The target was a 4'-phosphopantetheinyl transferase family protein from Candidatus Faecousia sp.

Target sequence: MRCAVLDIRTVTAAELARWETAAEPERRARWQQFRRPDDRARSICADHLARTLLREAGAQTPVIRVGRNGKPYVPDGPDFNCSHSGNFVCCAVHGGPVGIDLEARRPVRAALAARICTPEELVFTAPGGRFDSLRFLQLWTAKEAWVKYTGEGLGVDFRTLPAAAADGLHETLFGRRLEQTVTEDYVLSVVYDAV

Starting nanobody, numbered sequentially along the chain: QVQLQESGGGLVQAGGSLRLSCAASGRTFSIQTMGWFRQAPGKEREFVAAVRWSGGSTYNADSVKGRFTISRDNAKNTVSLQMNSLKPEDTAVYYCAASLFETLTLGYFEYWGQGTQVTVSS

The predicted pose of the binder on its target:
């Protein structure tokens, strides 16, 4: 599994334009539908990051297609998945299925916890009885990465996805590897089959 | 804070069409997803459709697939639901919802409108 994060503030307008024109017509058409420049920039940056990781994984000239639900893929290539939040974009590439989710760190309302947490996870999000937005984002990104890994559609109940015990995040979810990175700026979770 | 306001509800005959709109105001920059839910009398609120704010990717419940189309309107803070081929079972209060999370799950939407009544007569 290969993974990378990019801060879009480090990318110039000339770089964005070059990456946009190098993509397939279908990808360019989607980007022209964005109304906010930052939304377009994040999507172009994620595409460039995915192509970079795919080439490093041996896909020399990856052709990125878009599925019915808007998920990008490479026909007959390694799996990849991208995410973005705030100023950050990320991508993971793997020989088998992979899911990735990134959330910029921010305050989150405690009421969200009851809707996505197992009973043990409710304890995990409130160490010493106080709700912790970072711990909530750790659970959220783990569960979202799982949903992206499986390709499950709408209707997944996050309360059925036990990502943590009361005292800590699990290293696996249903026998799949769960890797997490926490920085001052974001939380990143990747789900993949290591075996 | 985000505030959501629905419009466009009303009474329509079976087989007819309605277009719902939802305007978002306040701190809308953090919205990643907007969608529609509905609640019929005596039933739980159910998901109808959602669209990603940045990419236009859409999701529809199976019960409305092919009949309802969610779209982002010309105003970047507005989302619409075009409802075609309406059936009496589509009668409900329709709620606009917004989420700060990138992906579409039924797990959570943080902001809700007041709802607009849609009534489909036989």
């Amino acid at each position: 599994m290969r993974c990378a994060v990019l801060d879009i503030r480090t990318v110039t307008a000339a770089e964005l334009a070059r990456w946009e024109t190098a993509a397939e017509p279908e990808r360019r058409a989607r980007w022209q539908q964005f109304r906010r420049p930052d939304d377009r920039a994040r999507s172009i940056c994620a595409d460039h990051l995915a192509r970079t990781l795919l080439r490093e994984a041996g896909a020399q000239t990856p052709v990125i297609r878009v599925g019915r639900n808007g998920k990008p893929y490479v026909p007959d290539g390694p799996d990849f998945n991208c995410s973005h939040s705030g100023n950050f974009v990320c991508c993971a590439v793997h020989g088998g299925p992979v899911g990735i989710d990134l959330e910029a760190r921010r305050p989150v309302r405690a009421a969200l916890a009851a809707r996505i947490c197992t009973p043990e996870e409710l304890v995990f999000t409130a160490p010493g009885g106080r709700f912790d937005s970072l711990r909530f984002l750790q659970l959220w990104t783990a569960k979202e990465a799982w949903v992206k890994y499986t390709g499950e559609g709408l209707g997944v109940d996050f309360r059925t996805l036990p990502a943590a015990a009361a005292d800590g995040l699990h290293e696996t979810l249903f026998g799949r590897r769960l890797e997490q990175t926490v920085t001052e700026d974001y939380v990143l979770s990747v789900v993949y089959d290591a075996v | 804070q985000v505030q959501l306001q629905e419009s466009g509800g009303g009474l329509v005959q079976a087989g007819g069409s309605l277009r719902l709109s939802c305007a978002a105001s306040g701190r809308t920059f953090s919205i990643q997803t907007m969608g529609w839910f509905r609640q019929a009398p005596g039933k739980e609120r159910e998901f109808v459709a959602a669209v990603r704010w940045s990419g236009g990717s859409t999701y529809n419940a199976d019960s409305v697939k092919g009949r309802f189309t969610i779209s982002r309107d010309n105003a970047k803070n507005t989302v619409s639901l075009q409802m075609n081929s309406l059936k009496p079972e589509d009668t409900a209060v329709y709620y606009c919802a917004a989420s700060l999370f990138e992906t579409l799950t039924l797990g959570y939407f943080e902001y809700w409108g007041q709802g607009t009544q849609v009534t489909v007569s036989s």

Nothing was tested at the bench, so all structures and effects on binding are computed predictions.

The first mutant combined E102Q and G107E in the binder's CDR3 and was a poorer predicted binder than the parent. E102 had hydrogen bonded to the target's S83 and the backbone of H84, despite sitting near the like-charged D101. G107 had made a backbone hydrogen bond to target R115. The mutant could not be placed reliably, so any benefit of removing the charge clash could not be judged.

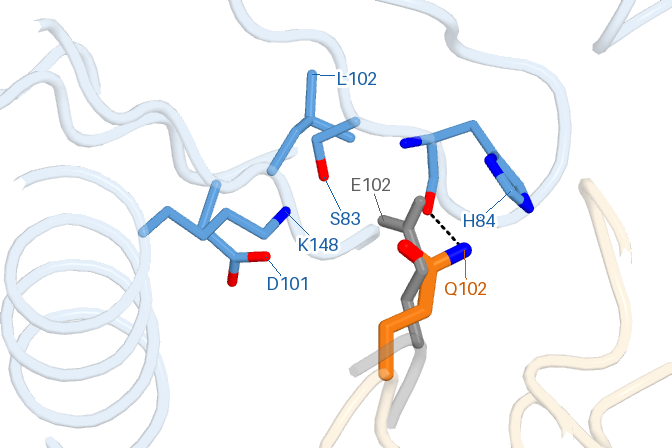
E102Q near target S83, H84 and D101, with the old side chain gray, the new one orange and target residues blue. The close-ups each come from a single predicted structure, whose polar contacts are dashed; the text follows the consensus of the predictions, so the two can differ.

T28D in CDR1, together with L104Y in CDR3, was predicted to boost binding. Binder T28 had only grazed target R36, and D28 found no lasting partner. L104 had brushed target E144 and L154, whereas Y104 made a backbone hydrogen bond to E144 and lay against V147 and K148. The larger ring probably filled this spot better, though the mutations were not tested separately. Binder F47 lost its contact with target L154. This mutant became the parent.

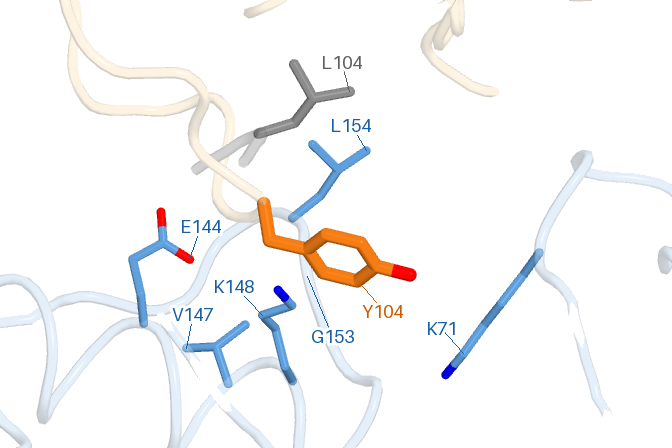
L104Y among target E144, V147, K148 and L154.

With Y104F and F109L, both in CDR3, the predicted effect was strongly negative, and no trustworthy pose emerged. Binder Y104 lost only its hydroxyl, while F109 had hydrogen bonded to target R115 through its backbone, which leucine could also do. The parent's contacts therefore did not explain the drop. The hydroxyl may have mattered, or the F109 ring may have supported the loop.

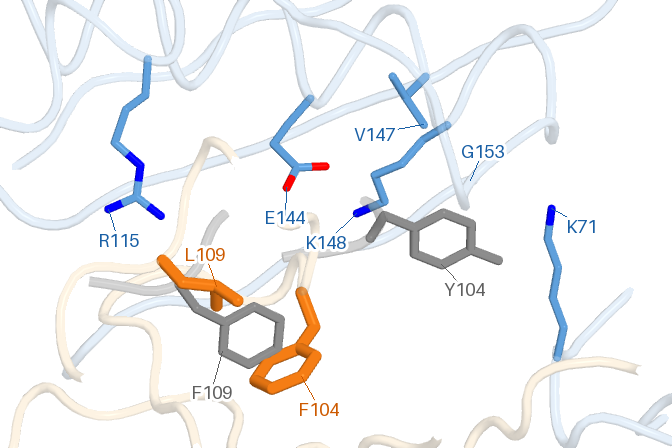
Y104F and F109L laid onto the parent's pose, near target R115, E144, V147 and K148.

The CDR3 pair E102R and G107D was much less likely to bind, by the model. In this parent, binder E102 rested against target H84 and hydrogen bonded to it, and G107 only skimmed target R115. The mutant's position on the target was uncertain. Reversing the charge at 102 or restricting the flexible glycine could each have disturbed the loop.

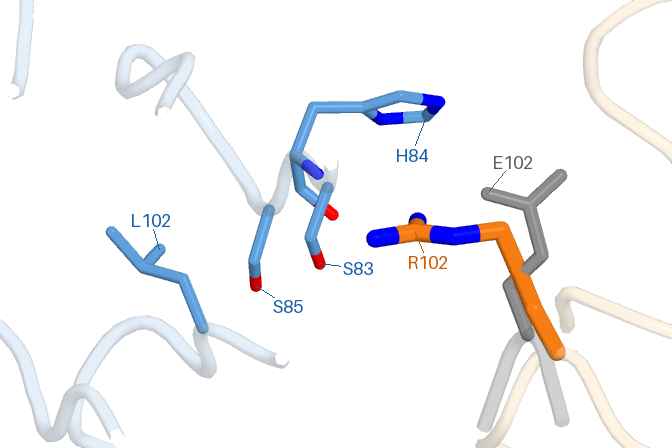
E102R laid onto the parent's pose, beside target S83, H84 and S85.

S54G in CDR2 with Y111N in CDR3 was inferior by the score. Binder S54 had touched and hydrogen bonded to target H84, and Y111 had leaned on target R109. The mutations removed a hydrogen-bonding side chain and an aromatic face suited to arginine. Either loss might have counted, but the new pose was too uncertain to tell.

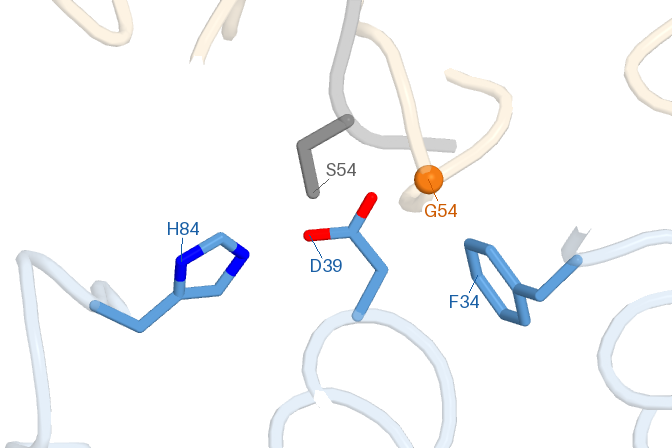
S54G near target F34, D39 and H84.

Combining S57P in CDR2 with L100F in CDR3 was predicted to diminish binding. Binder S57 had no consistent partner in the parent, while P57 reached target N69 and G70. F100 kept the backbone hydrogen bond that L100 had made to target R106. However, binder Y104 lost its bond to target E144, so a shift in CDR3 may have outweighed the added contact.

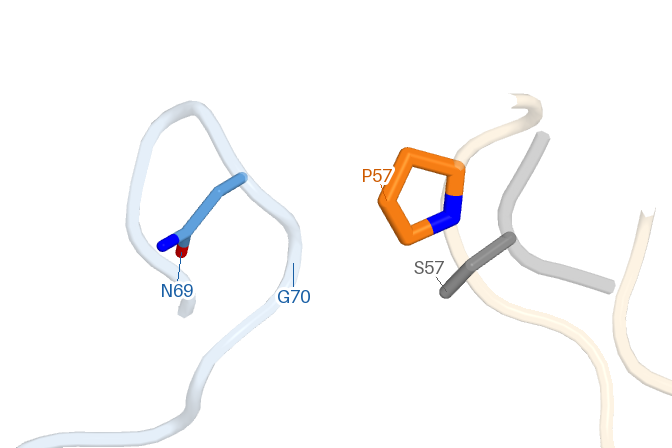
S57P by target N69 and G70, with the old binder laid onto the new pose.

Y104W and Y111H, both in CDR3, left predicted binding about the same, and the parent was kept. Binder W104 sat against target G153, giving up the tyrosine's contacts with E144, V147 and K148. H111 did not hold the contact Y111 had with target R109, and binder F101 came away from target V108. That these losses cost so little suggested that another large aromatic could serve at 104, although the two mutations might have offset each other.

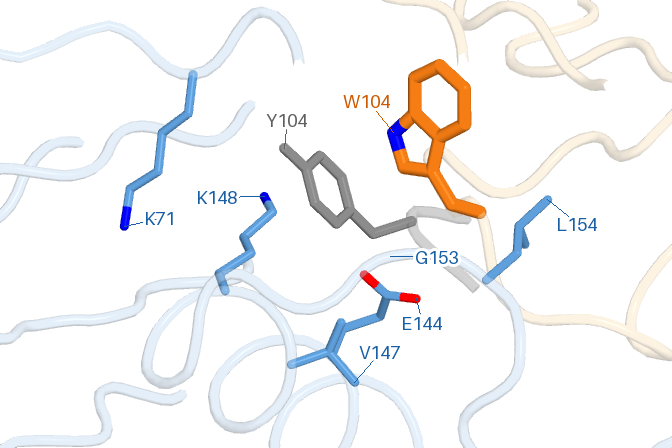
Y104W among target E144, V147, K148 and G153.

The mutant carrying W53R in CDR2 and Y108S in CDR3 was a far better predicted binder. Binder W53 had made only glancing contact with target D39. R53 lay against that aspartate and formed a salt bridge with it, despite the positive target residues R36 and R42 nearby. Binder Y108 had touched target R115, I116, W140 and F158 and hydrogen bonded to the F158 backbone, while S108 touched only W140.

Elsewhere, binder F47 regained target L154 and binder E110 formed a salt bridge with target R109, though binder F101 lost target V108. The new charge pairs plausibly helped, and the small serine may have let CDR3 settle differently, but neither mutation could be credited alone. Both were carried forward in the new parent.

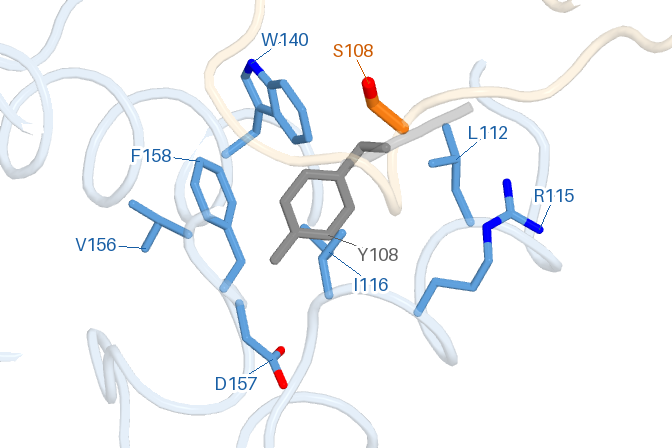
Y108S near target R115, I116, W140 and F158.

For R53S in CDR2 with G107E in CDR3, the predicted effect was negative. Binder S53 lost the salt bridge to target D39 and made no stable contact in its place. E107 preserved the glycine's backbone hydrogen bond to target R115 and added contact with that arginine, but formed no salt bridge. The loss at 53 seemed the likelier cause.

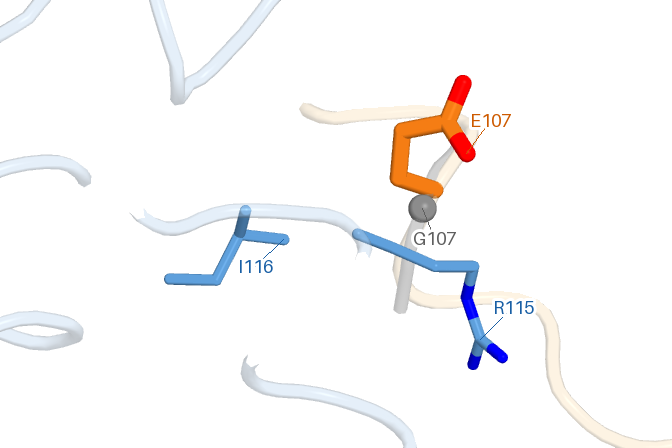
G107E beside target R115 and I116.

R53N in CDR2 plus F109D in CDR3 was predicted to diminish binding sharply. Binder N53 still reached target D39, but with a neutral hydrogen bond instead of a salt bridge. D109 merely grazed target L112, and the backbone hydrogen bonds from binder positions 107 and 109 to target R115 both disappeared. Replacing the ring with a charge may have pulled this stretch of loop out of place.

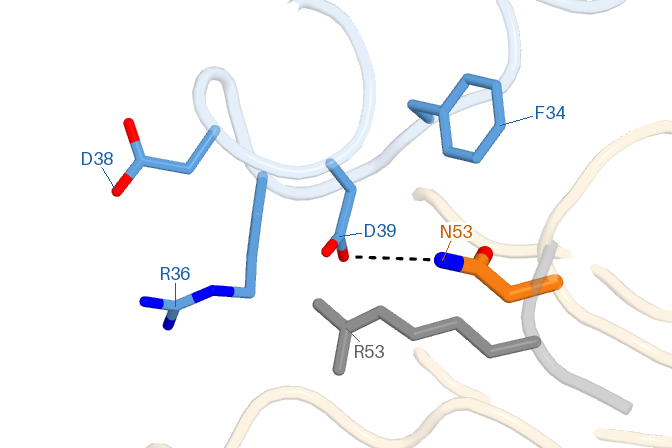
R53N near target F34, R36, D38 and D39.

Y59A in CDR2 and Y104I in CDR3 gave a mutant that was less likely to bind, by the model. Binder A59 still touched target L154, as the tyrosine had. In this parent, Y104 nestled against target V147, K148 and G153, and its backbone hydrogen bonded to E144 and to the backbones of G155 and V156. I104 managed only a light touch on L154, suggesting that a shorter, branched side chain could not seat the loop as well.

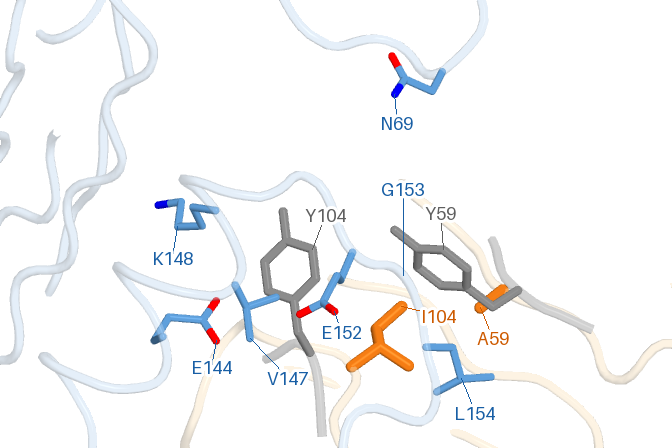
Y104I and Y59A, with target N69, E144, V147, K148 and L154.

By the score, R53K in CDR2 with Y111L in CDR3 was far inferior. Binder K53 kept the positive charge and stayed near target R36, yet lost the salt bridge to D39. Arginine's longer reach and broad, hydrogen-bonding tip may have suited that aspartate better. Binder L111 also lost the tyrosine's faint contact with target R109, and neighboring E110 lost its salt bridge to the same arginine, so either site could have contributed.

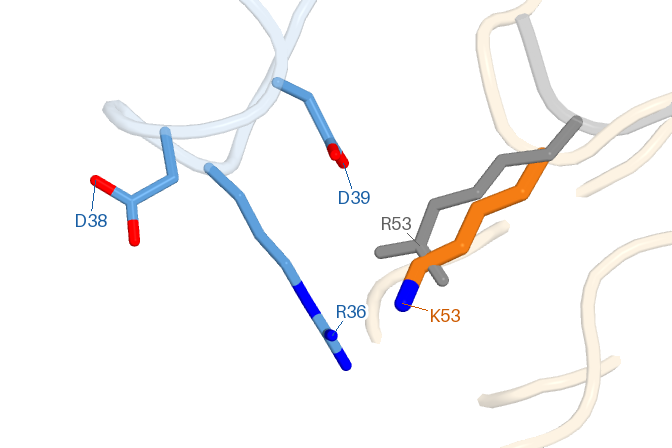
R53K near target R36, D38 and D39.

Two CDR2 mutations, R53F and G55F, produced a poorer predicted binder. Binder F53 just brushed target F34 and had no charge to offer D39. F55 kept the glycine's backbone hydrogen bond to target R30 without gaining a partner for its ring. Binder F101 recovered its contact with target V108, apparently too little to make up for the salt bridge.

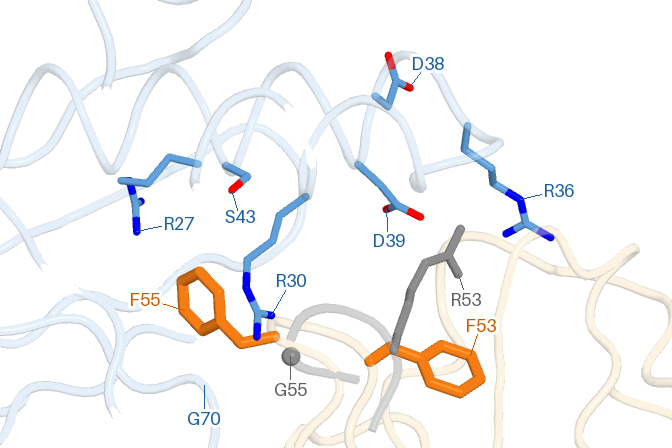
G55F and R53F near target R30, R36, D38 and D39.

The predicted effect of Y104T with E110F, both in CDR3, was heavily negative. Binder T104 only skimmed target E144 and L154, losing the tyrosine's close fit and backbone hydrogen bonds. F110 spread across target A111, L112 and R115 but gave up the glutamate's salt bridge to target R109. Binder L106 also gained contact with target G155. The added surface contact seemingly could not replace the lost polar interactions.

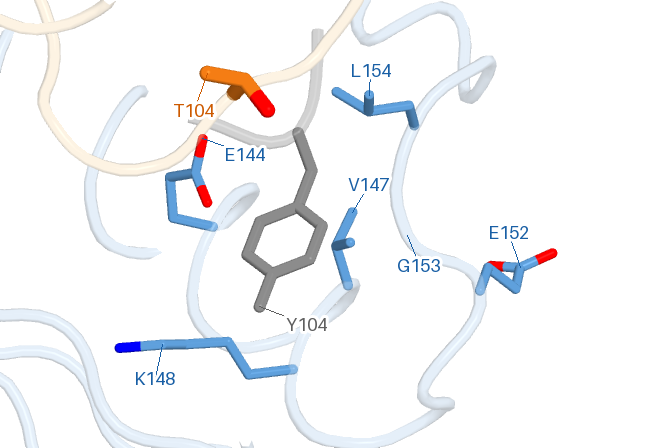
Y104T among target E144, V147, K148 and L154.

L100P and G107K in CDR3 made the nanobody less likely to bind, by the model. Binder P100 formed a backbone hydrogen bond to target R106, which L100 had only grazed in this parent. K107 retained the backbone bond to target R115 but brought a positive charge close to target R159. Binder F29, F101 and Y104 gained contacts with target R106, V108 and E144, respectively. Charge repulsion or a stiffer loop may have outweighed these gains.

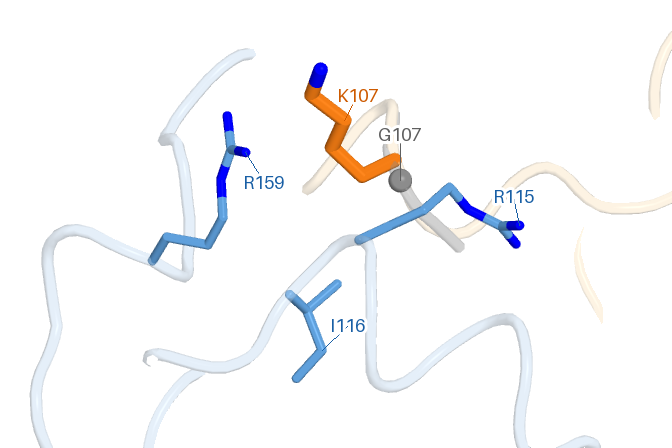
G107K near target R115, I116 and R159.

The best design overall carried T28D, W53R, L104Y and Y108S. It was a far better predicted binder than the starting nanobody, with an interface modelled at moderate confidence.

Its sequence: QVQLQESGGGLVQAGGSLRLSCAASGRDFSIQTMGWFRQAPGKEREFVAAVRRSGGSTYNADSVKGRFTISRDNAKNTVSLQMNSLKPEDTAVYYCAASLFETYTLGSFEYWGQGTQVTVSS

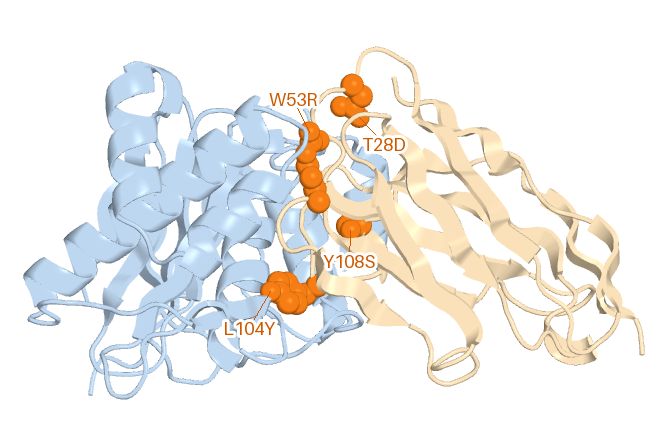
The final complex, with the target pale blue, the binder pale orange and side chains that differ from the start as orange spheres.

The predictions favored a binder that engaged this target mainly through CDR3. They favored a large aromatic at binder position 104, with tyrosine best supported, lying against target V147, K148 and G153 while its backbone bonded to E144, G155 and V156. Binder F101 supplied a hydrophobic ring for target L112, L137 and W140. The small polar T103, T105 and S108 gathered around target W140, while binder F47, Y59 and L106 covered target L154. Binder G107 and F109 offered backbone bonds to target R115, and G55 did the same for target R30. Charge was favored where it found a partner, with arginine at binder 53 for target D39 and glutamate at binder 110 for target R109.

The predictions argued against shorter, branched residues at binder 104, replacing R53 even with lysine, removing the ring at 109 or the acid at 110, and putting a charge at 107. Since every mutant carried a pair of mutations, these preferences remained inferences about the individual positions.